Scientist: The target is the C-terminal domain of a bacterial TetR/AcrR family transcriptional regulator: SGDDWCRRARHRCADLHAAVTAYPDGADLVMSMWAFGMGAQAPFVELRDLLIEAGLSAEVAPTAARALLHFVYGHAYDEQSHEHAARSGITPGERAPTDFDTGLDIVLTGISTLPGLAGG

The starting antibody Fv is: VH: QVQLVESGGGVVQPGRSLRLSCAASGFLFSHSKMHWVRQAPGKGLEWVALIKKAGNLKYYSDSVKGRFTISRDNSKNTLYLQLKSLRPDDTAVYYCVGSEYSTYERILDHWGQGTLVTVSS VL: DIQMTQSPSSLSASIGDRVTITCRASRHIFFLVNWYQHKPGRAPKLLIYETDYLEAGVPSRFSGSGSGTDFTFTISSLQPEDFATYYCQQYYFSMTAFGGGTKVDIK

The predicted pose of the binder on its target:
Amino acid sequence: SGDDWCRRARHRCADLHAAVTAYPDGADLVMSMWAFGMGAQAPFVELRDLLIEAGLSAEVAPTAARALLHFVYGHAYDEQSHEHAARSGITPGERAPTDFDTGLDIVLTGISTLPGLAGG
Amino acid sequence: QVQLVESGGGVVQPGRSLRLSCAASGFLFSHSKMHWVRQAPGKGLEWVALIKKAGNLKYYSDSVKGRFTISRDNSKNTLYLQLKSLRPDDTAVYYCVGSEYSTYERILDHWGQGTLVTVSS
Amino acid sequence: DIQMTQSPSSLSASIGDRVTITCRASRHIFFLVNWYQHKPGRAPKLLIYETDYLEAGVPSRFSGSGSGTDFTFTISSLQPEDFATYYCQQYYFSMTAFGGGTKVDIK
Repeated sequence: SGDDWCRRARHRCADLHAAVTAYPDGADLVMSMWAFGMGAQAPFVELRDLLIEAGLSAEVAPTAARALLHFVYGHAYDEQSHEHAARSGITPGERAPTDFDTGLDIVLTGISTLPGLAGG
Repeated sequence: QVQLVESGGGVVQPGRSLRLSCAASGFLFSHSKMHWVRQAPGKGLEWVALIKKAGNLKYYSDSVKGRFTISRDNSKNTLYLQLKSLRPDDTAVYYCVGSEYSTYERILDHWGQGTLVTVSS
Repeated sequence: DIQMTQSPSSLSASIGDRVTITCRASRHIFFLVNWYQHKPGRAPKLLIYETDYLEAGVPSRFSGSGSGTDFTFTISSLQPEDFATYYCQQYYFSMTAFGGGTKVDIK
């Protein structure tokens, strides 16, 4: 269907989030590896390629794939940093709870407006 | 085997309060998104409220916002719904509904048998 | 707020007939639709999730299709046990809404 890219992207991002948060400090490790250019390329390549397959241009697809990954890893990092501060007895600043599913839907909705994708 | 058992329904007068409970077993309650869904006599299903696994993200339908409060106790595997300022149109069977953790966190796949709330004078 | 318009509100069909029920969303909701069966005196039962994935243990005569705003639920060959009311349900942006339901009566 015209929304197959969205289903595939959504599932991949949820799986990445679960894998990264499966143990303490997983998100910090991933973010640190990215900062030094050492991260695994498979999640980026998979997201980029499924977006191109769905009709997004080769010029824009890398940025859209990164938007998804930045959200996933940043959200996981934020979640785990808050948990870490609490365990260490640090009084963290007041924060509104964050909703991964809603955030992912926001990013996916934005991507869906780009030329070449169904629903855009 | 998965079980969701609602309790706390009954007959109450308008303006009164009621608390519903749902005892859960047979799945990872603490990792599951939980809902309340209701059905008024002769009407279709109406979603009422949702609570995420940590208990700190809650969503309500417009029809109950400000009057109902969803909550959970993961140590007791129990979901709650506090109904305040009840009206006759809140009369319904209230179902406890759970979604096991998965990549599809939005599946309403475990349903209780429901508890009847009747609001009448 | 996303409204789900389900049609028809009721239908009568014979055993063996193909039955088709539709839902239209008030905005694009991608693939985020479930279909439920509800029989009198019983809890609702999930049949189809994510538009077209069949829940475990559900007979293959049930199917779903669609995307975006238009979604279809089909029973390929109606059986006596399929007398029920059927509901679509959307869950885009963590909010949910059910369609108005379709009562299927067996002739």

Where do they meet?

Colleague: Numbering is sequential along each chain; residues marked HC (heavy) or LC (light) are the antibody's, and the rest are the target's. The LC covers a basic helical patch around Arg7 and Arg10, nearby Asp3, and a helix carrying Thr102 and Asp105. The HC meets Pro97, Asp99, Asp101 and His11. All structures and outcomes here are predictions and may not reflect real binding.

Scientist: What does HC L57N/Y59E with LC Y92F/F93R do?

Colleague: Predicted affinity is much lower, and no reliable pose emerges. HC Glu59 would put an acid where tyrosine hydrogen-bonds to Asp99, and LC Arg93 replaces a ring lying against Asp105 and Ile106. No single swap can be blamed.

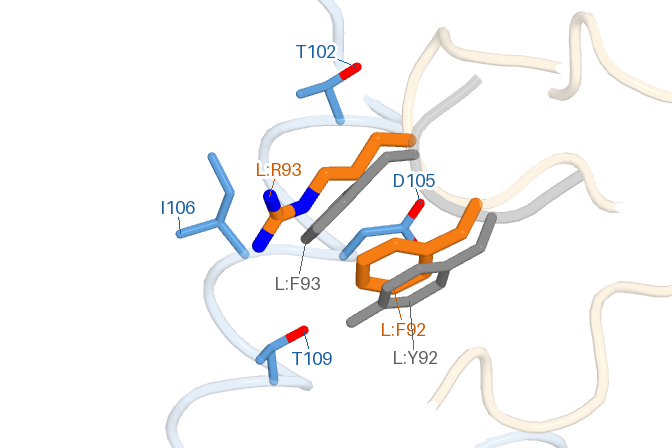
LC Y92F/F93R near target Thr102, Asp105, Ile106 and Thr109, with old side chains gray, new ones orange and target residues blue. Here and below, any dashes link polar atoms that lie close in one sampled model; the discussion ignores those that don't recur across predictions.

Scientist: And HC Y104R/E105Q, in CDR-H3?

Colleague: Predicted affinity is about the same. HC Tyr104's contact with His11 goes, and neither new residue settles against the target, though LC Ser94 gains a hydrogen bond to Asp99. The starting design stays.

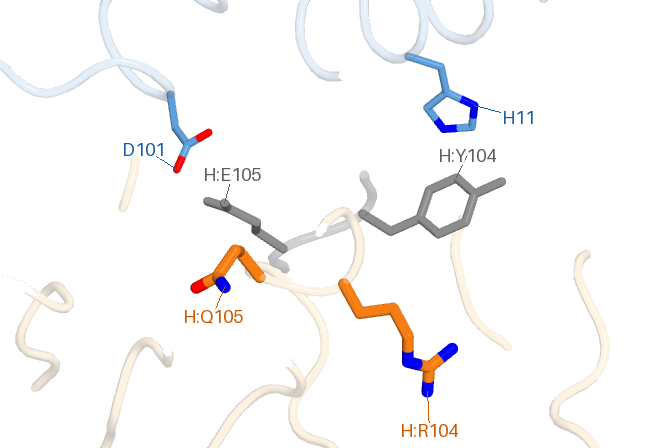
HC Y104R/E105Q with target His11 and Asp101.

Scientist: What about HC Y59L/Y104W with LC Y53S/Y92D?

Colleague: The variant has far lower predicted affinity and no trustworthy pose. The replaced tyrosines contact Asp99, His11, Arg7 and Thr109, so it may disturb too much at once.

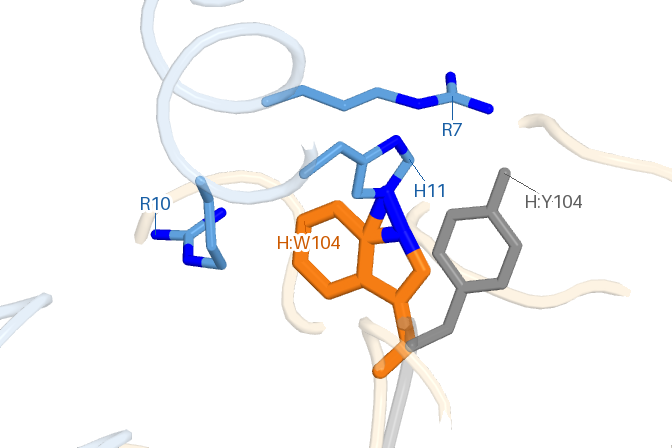
HC Y104W with target Arg7, Arg10 and His11.

Scientist: How does LC H28R/F93L fare?

Colleague: Predicted affinity is higher, making this the best design so far. In CDR-L1, LC Arg28 turns histidine's hydrogen bond with Asp3 into a salt bridge and also hydrogen-bonds to Ser112. In CDR-L3, LC Leu93 gives up Ile106 but adds a backbone hydrogen bond to Thr102. Either could contribute, and both carry forward.

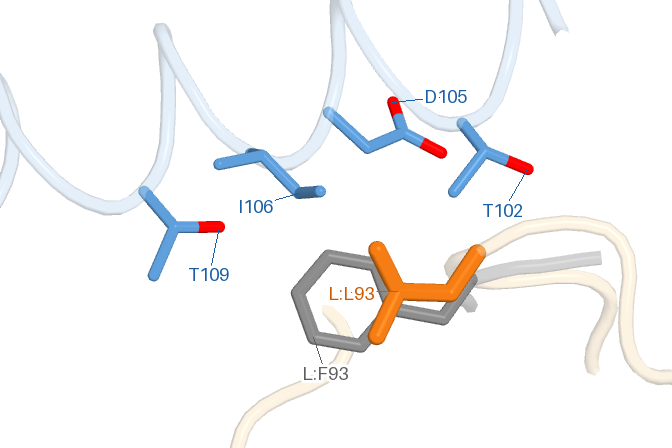
LC F93L with target Thr102, Asp105, Ile106 and Thr109.

Scientist: What if we add HC K52Y and LC F31D?

Colleague: Predicted affinity hardly moves, so neither is kept. HC position 52 loses its salt bridges to Asp99 and Asp101, while LC Asp31 trades aromatic packing for salt bridges to Arg7 and Arg10. The effects may cancel.

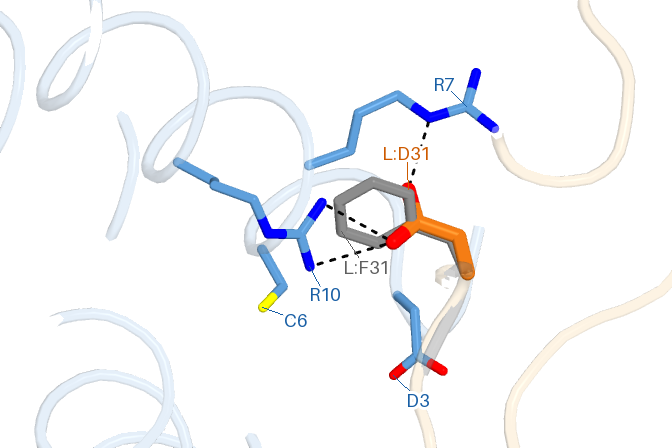
LC F31D with target Asp3, Cys6, Arg7 and Arg10.

Scientist: And LC F30W/D52L?

Colleague: That lowers predicted affinity. LC Trp30 reaches Trp5 but leaves Thr109, and LC Leu52, in CDR-L2, only grazes Arg7, where aspartate forms a salt bridge. Losing that charge pairing is a plausible cause.

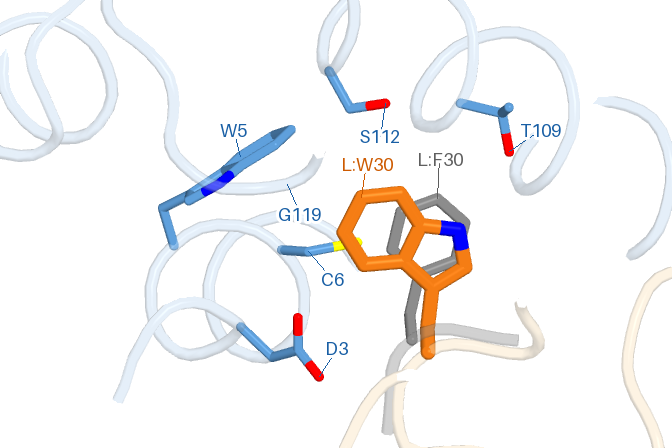
LC F30W with target Asp3, Trp5, Cys6, Thr109 and Ser112.

Scientist: What happens with LC L32F/E50K?

Colleague: Predicted affinity is much lower. LC Phe32 keeps Arg10 and reaches Asp105, but LC Lys50 loses glutamate's salt bridge to Arg7 and hydrogen bond to His11. A positive charge facing this basic patch is probably repelled.

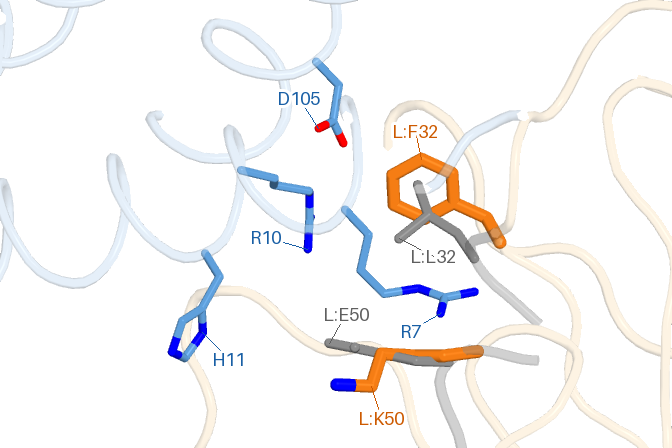
LC L32F/E50K with target Arg7, Arg10, His11 and Asp105.

Scientist: How about HC E105W with LC L32H?

Colleague: Predicted affinity is essentially unchanged, so they are dropped. LC His32 rests against Arg10 as leucine does. HC Trp105 removes an acid close to Asp101, but HC Lys33 loses a salt bridge there and HC Tyr104 leaves His11, perhaps offsetting any relief.

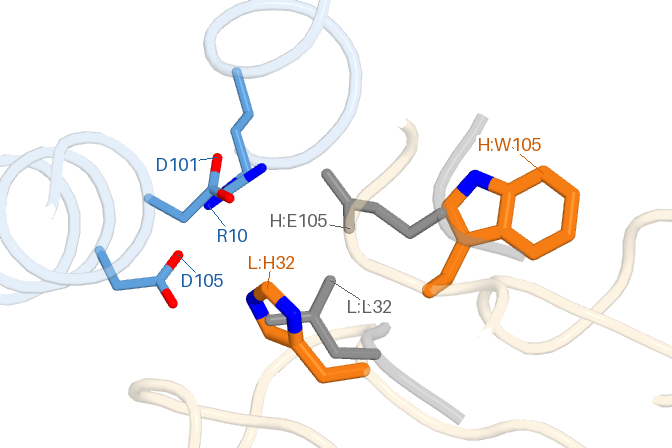
HC E105W and LC L32H with target Arg10, Asp101 and Asp105.

Scientist: And LC F31W/L93E?

Colleague: The pair gives lower predicted affinity. LC Trp31 keeps phenylalanine's contacts and adds Asp3, but LC Glu93 loses the backbone hydrogen bonds to Thr102 and Asp105. An acid beside Asp105 may push the loop away.

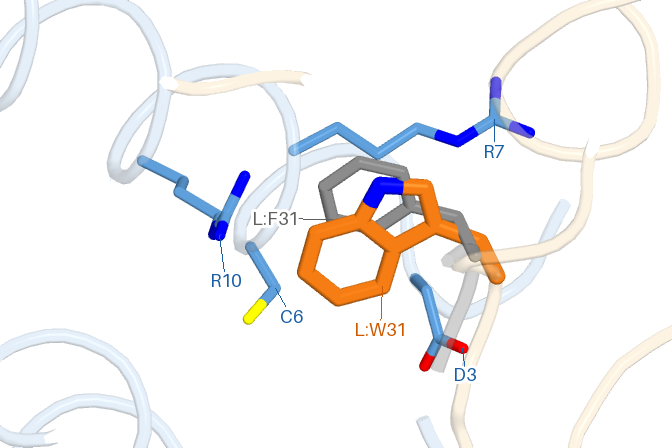
LC F31W with target Asp3, Cys6, Arg7 and Arg10.

Scientist: What does LC F31L/L32V do?

Colleague: Predicted affinity stays level, and the best design so far stands. Both smaller side chains give up their packing and merely brush Arg10. New contacts elsewhere, including a hydrogen bond from LC Tyr91 to Asp101, may compensate.

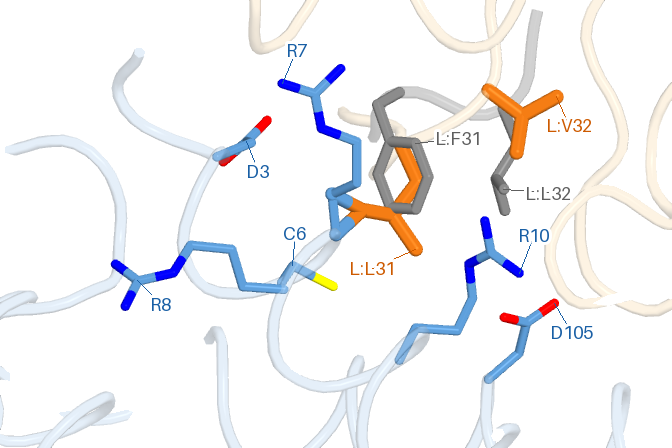
LC F31L/L32V with target Asp3, Cys6, Arg7 and Arg10.

Scientist: What about HC Y59N with LC D52L/Y53F/S94N?

Colleague: Here predicted affinity is lower. HC Asn59 leaves Asp99, LC Asn94 loses serine's hydrogen bonds to Asp99 and Thr102, and Arg7 loses its salt bridge with LC Asp52 and hydrogen bond with LC Tyr53. Any of these polar losses could matter.

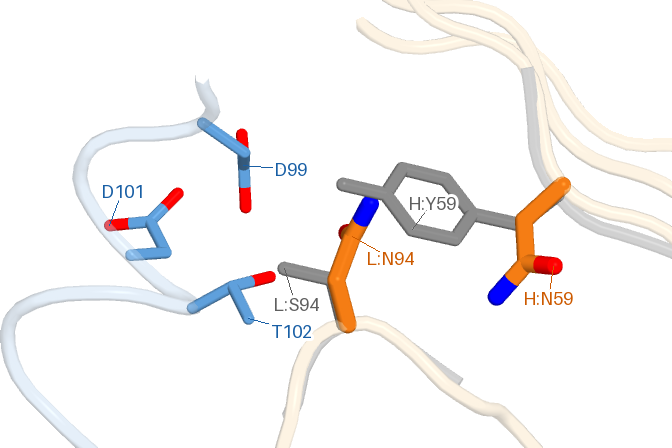
HC Y59N and LC S94N with target Asp99, Asp101 and Thr102.

Scientist: And HC Y59H with LC R28T/F31R/E50H?

Colleague: Predicted affinity is far lower, with no dependable pose. The swaps remove charged partners of Asp3 and Arg7, and LC Arg31 would face Arg7 and Arg10, so charge mismatch is a reasonable guess.

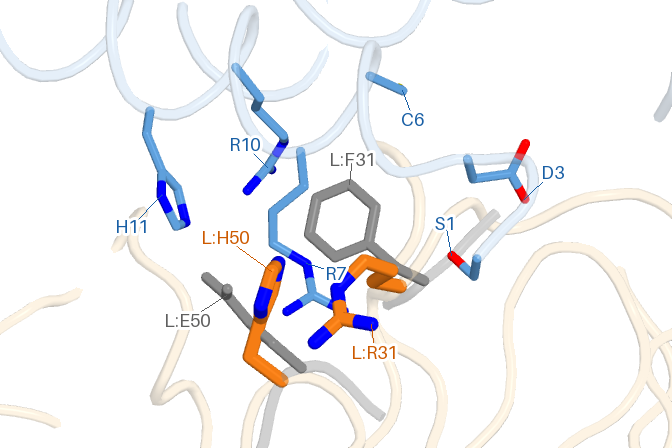
LC F31R/E50H, overlaid on the earlier design's pose, with target Asp3, Arg7, Arg10 and His11.

Scientist: How does HC N56S/E100R/E105S with LC Y92F fare?

Colleague: Predicted affinity is higher, and this becomes the best design so far. HC Ser56 still meets Pro97, while LC Phe92 stays against Asp105 but loses tyrosine's hydrogen bond to Thr109. HC Arg100 and Ser105 make no lasting contact, though neighbouring HC Tyr104 gains Ala14 and a backbone hydrogen bond to Arg10. Less negative charge in CDR-H3 may suit Asp101, but removing HC Glu105 brings no gain in earlier variants, so the cause is uncertain.

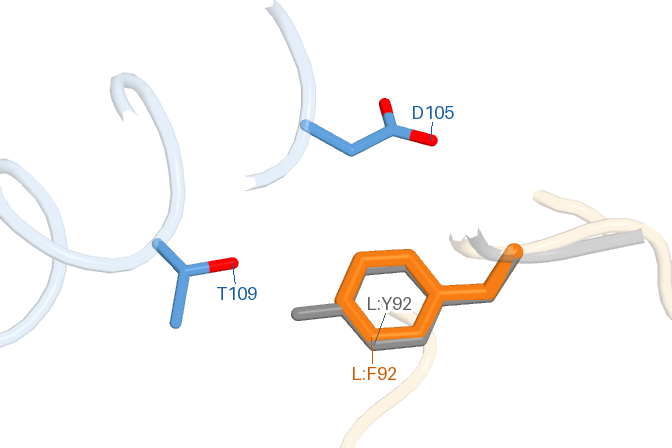
LC Y92F with target Asp105 and Thr109.

Scientist: What if we add HC S56G/Y59K and LC F30Y/F92L?

Colleague: Much lower predicted affinity follows, without a credible pose. Rings disappear beside Asp99 and Asp105, and a hydroxyl is added to the ring lying against Cys6 and Thr109. Their effects can't be separated.

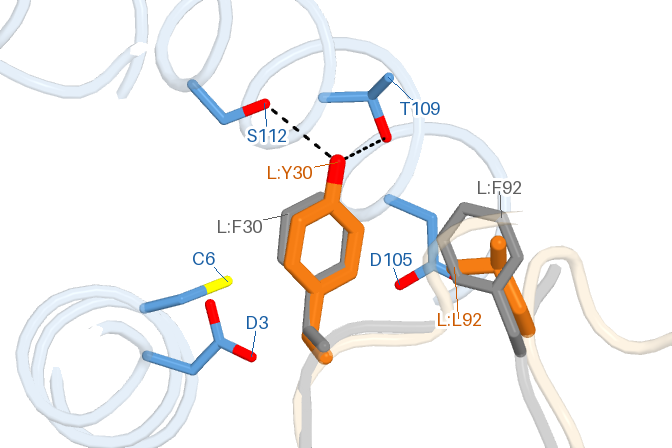
LC F30Y/F92L with target Asp3, Cys6, Asp105, Thr109 and Ser112.

Scientist: And HC Y59F/R106T?

Colleague: Predicted affinity is higher, so both are kept. HC Phe59 lies against Asp99 instead of hydrogen-bonding to it, suggesting that the ring matters more than the hydroxyl. HC Thr106 gives up arginine's salt bridge to Asp101, as does HC Lys33, while HC Thr103 gains Ala14 and LC Leu93 and Ser94 add hydrogen bonds to Thr102. The loops may settle better, but neither swap is isolated.

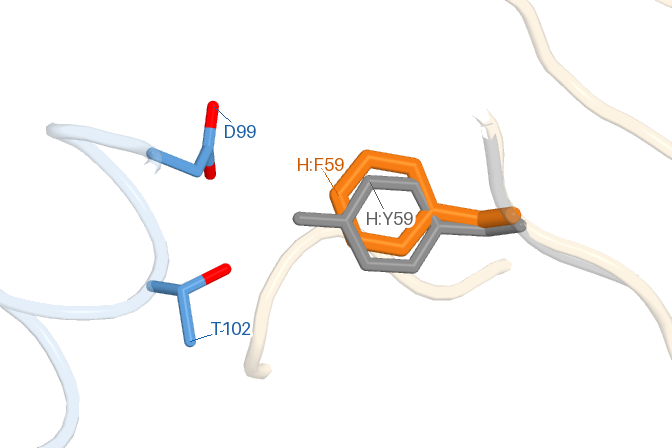
HC Y59F with target Asp99 and Thr102.

Scientist: Which design is best overall?

Colleague: That one, with much higher predicted affinity than the start and a confidently modelled interface. It carries HC N56S/Y59F/E100R/E105S/R106T and LC H28R/Y92F/F93L: VH: QVQLVESGGGVVQPGRSLRLSCAASGFLFSHSKMHWVRQAPGKGLEWVALIKKAGSLKFYSDSVKGRFTISRDNSKNTLYLQLKSLRPDDTAVYYCVGSRYSTYSTILDHWGQGTLVTVSS VL: DIQMTQSPSSLSASIGDRVTITCRASRRIFFLVNWYQHKPGRAPKLLIYETDYLEAGVPSRFSGSGSGTDFTFTISSLQPEDFATYYCQQYFLSMTAFGGGTKVDIK

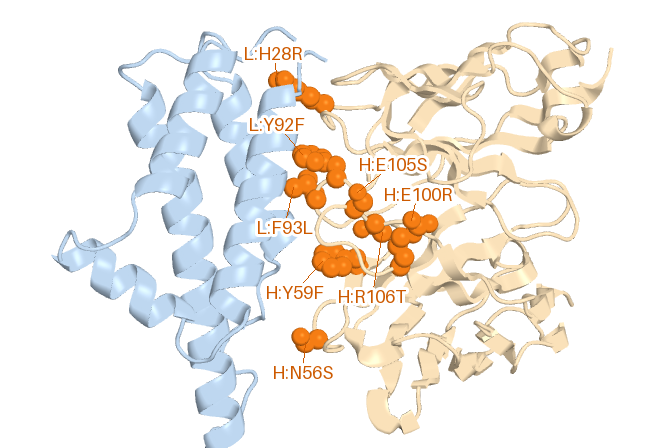
The final complex, with the target pale blue, the antibody pale orange and side chains differing from the start as orange spheres.

Scientist: So what does this target want?

Colleague: The predictions favor matching each patch's charge: LC Glu50, Asp52 and Tyr53 around Arg7 and His11, LC Arg28 at Asp3, and HC Lys52 at Asp99 and Asp101, though that lysine can go in a variant with LC Asp31.

They also favor hydrophobic packing from LC Phe30 against Cys6 and Thr109, HC Leu57 along Pro97 to Asp99, and HC Phe59 at Asp99. LC Phe92 and Leu93 cover Asp105, while LC Ser94's small hydroxyl side chain bonds to Asp99 and Thr102. HC position 104 and LC positions 31 and 32 tolerate some variety.

The swaps to avoid, all judged in combination, are those that remove the acid at LC 50 or 52, put a positive charge facing Arg7 and Arg10, put either charge at LC 93, or leave HC 59 without tyrosine or phenylalanine.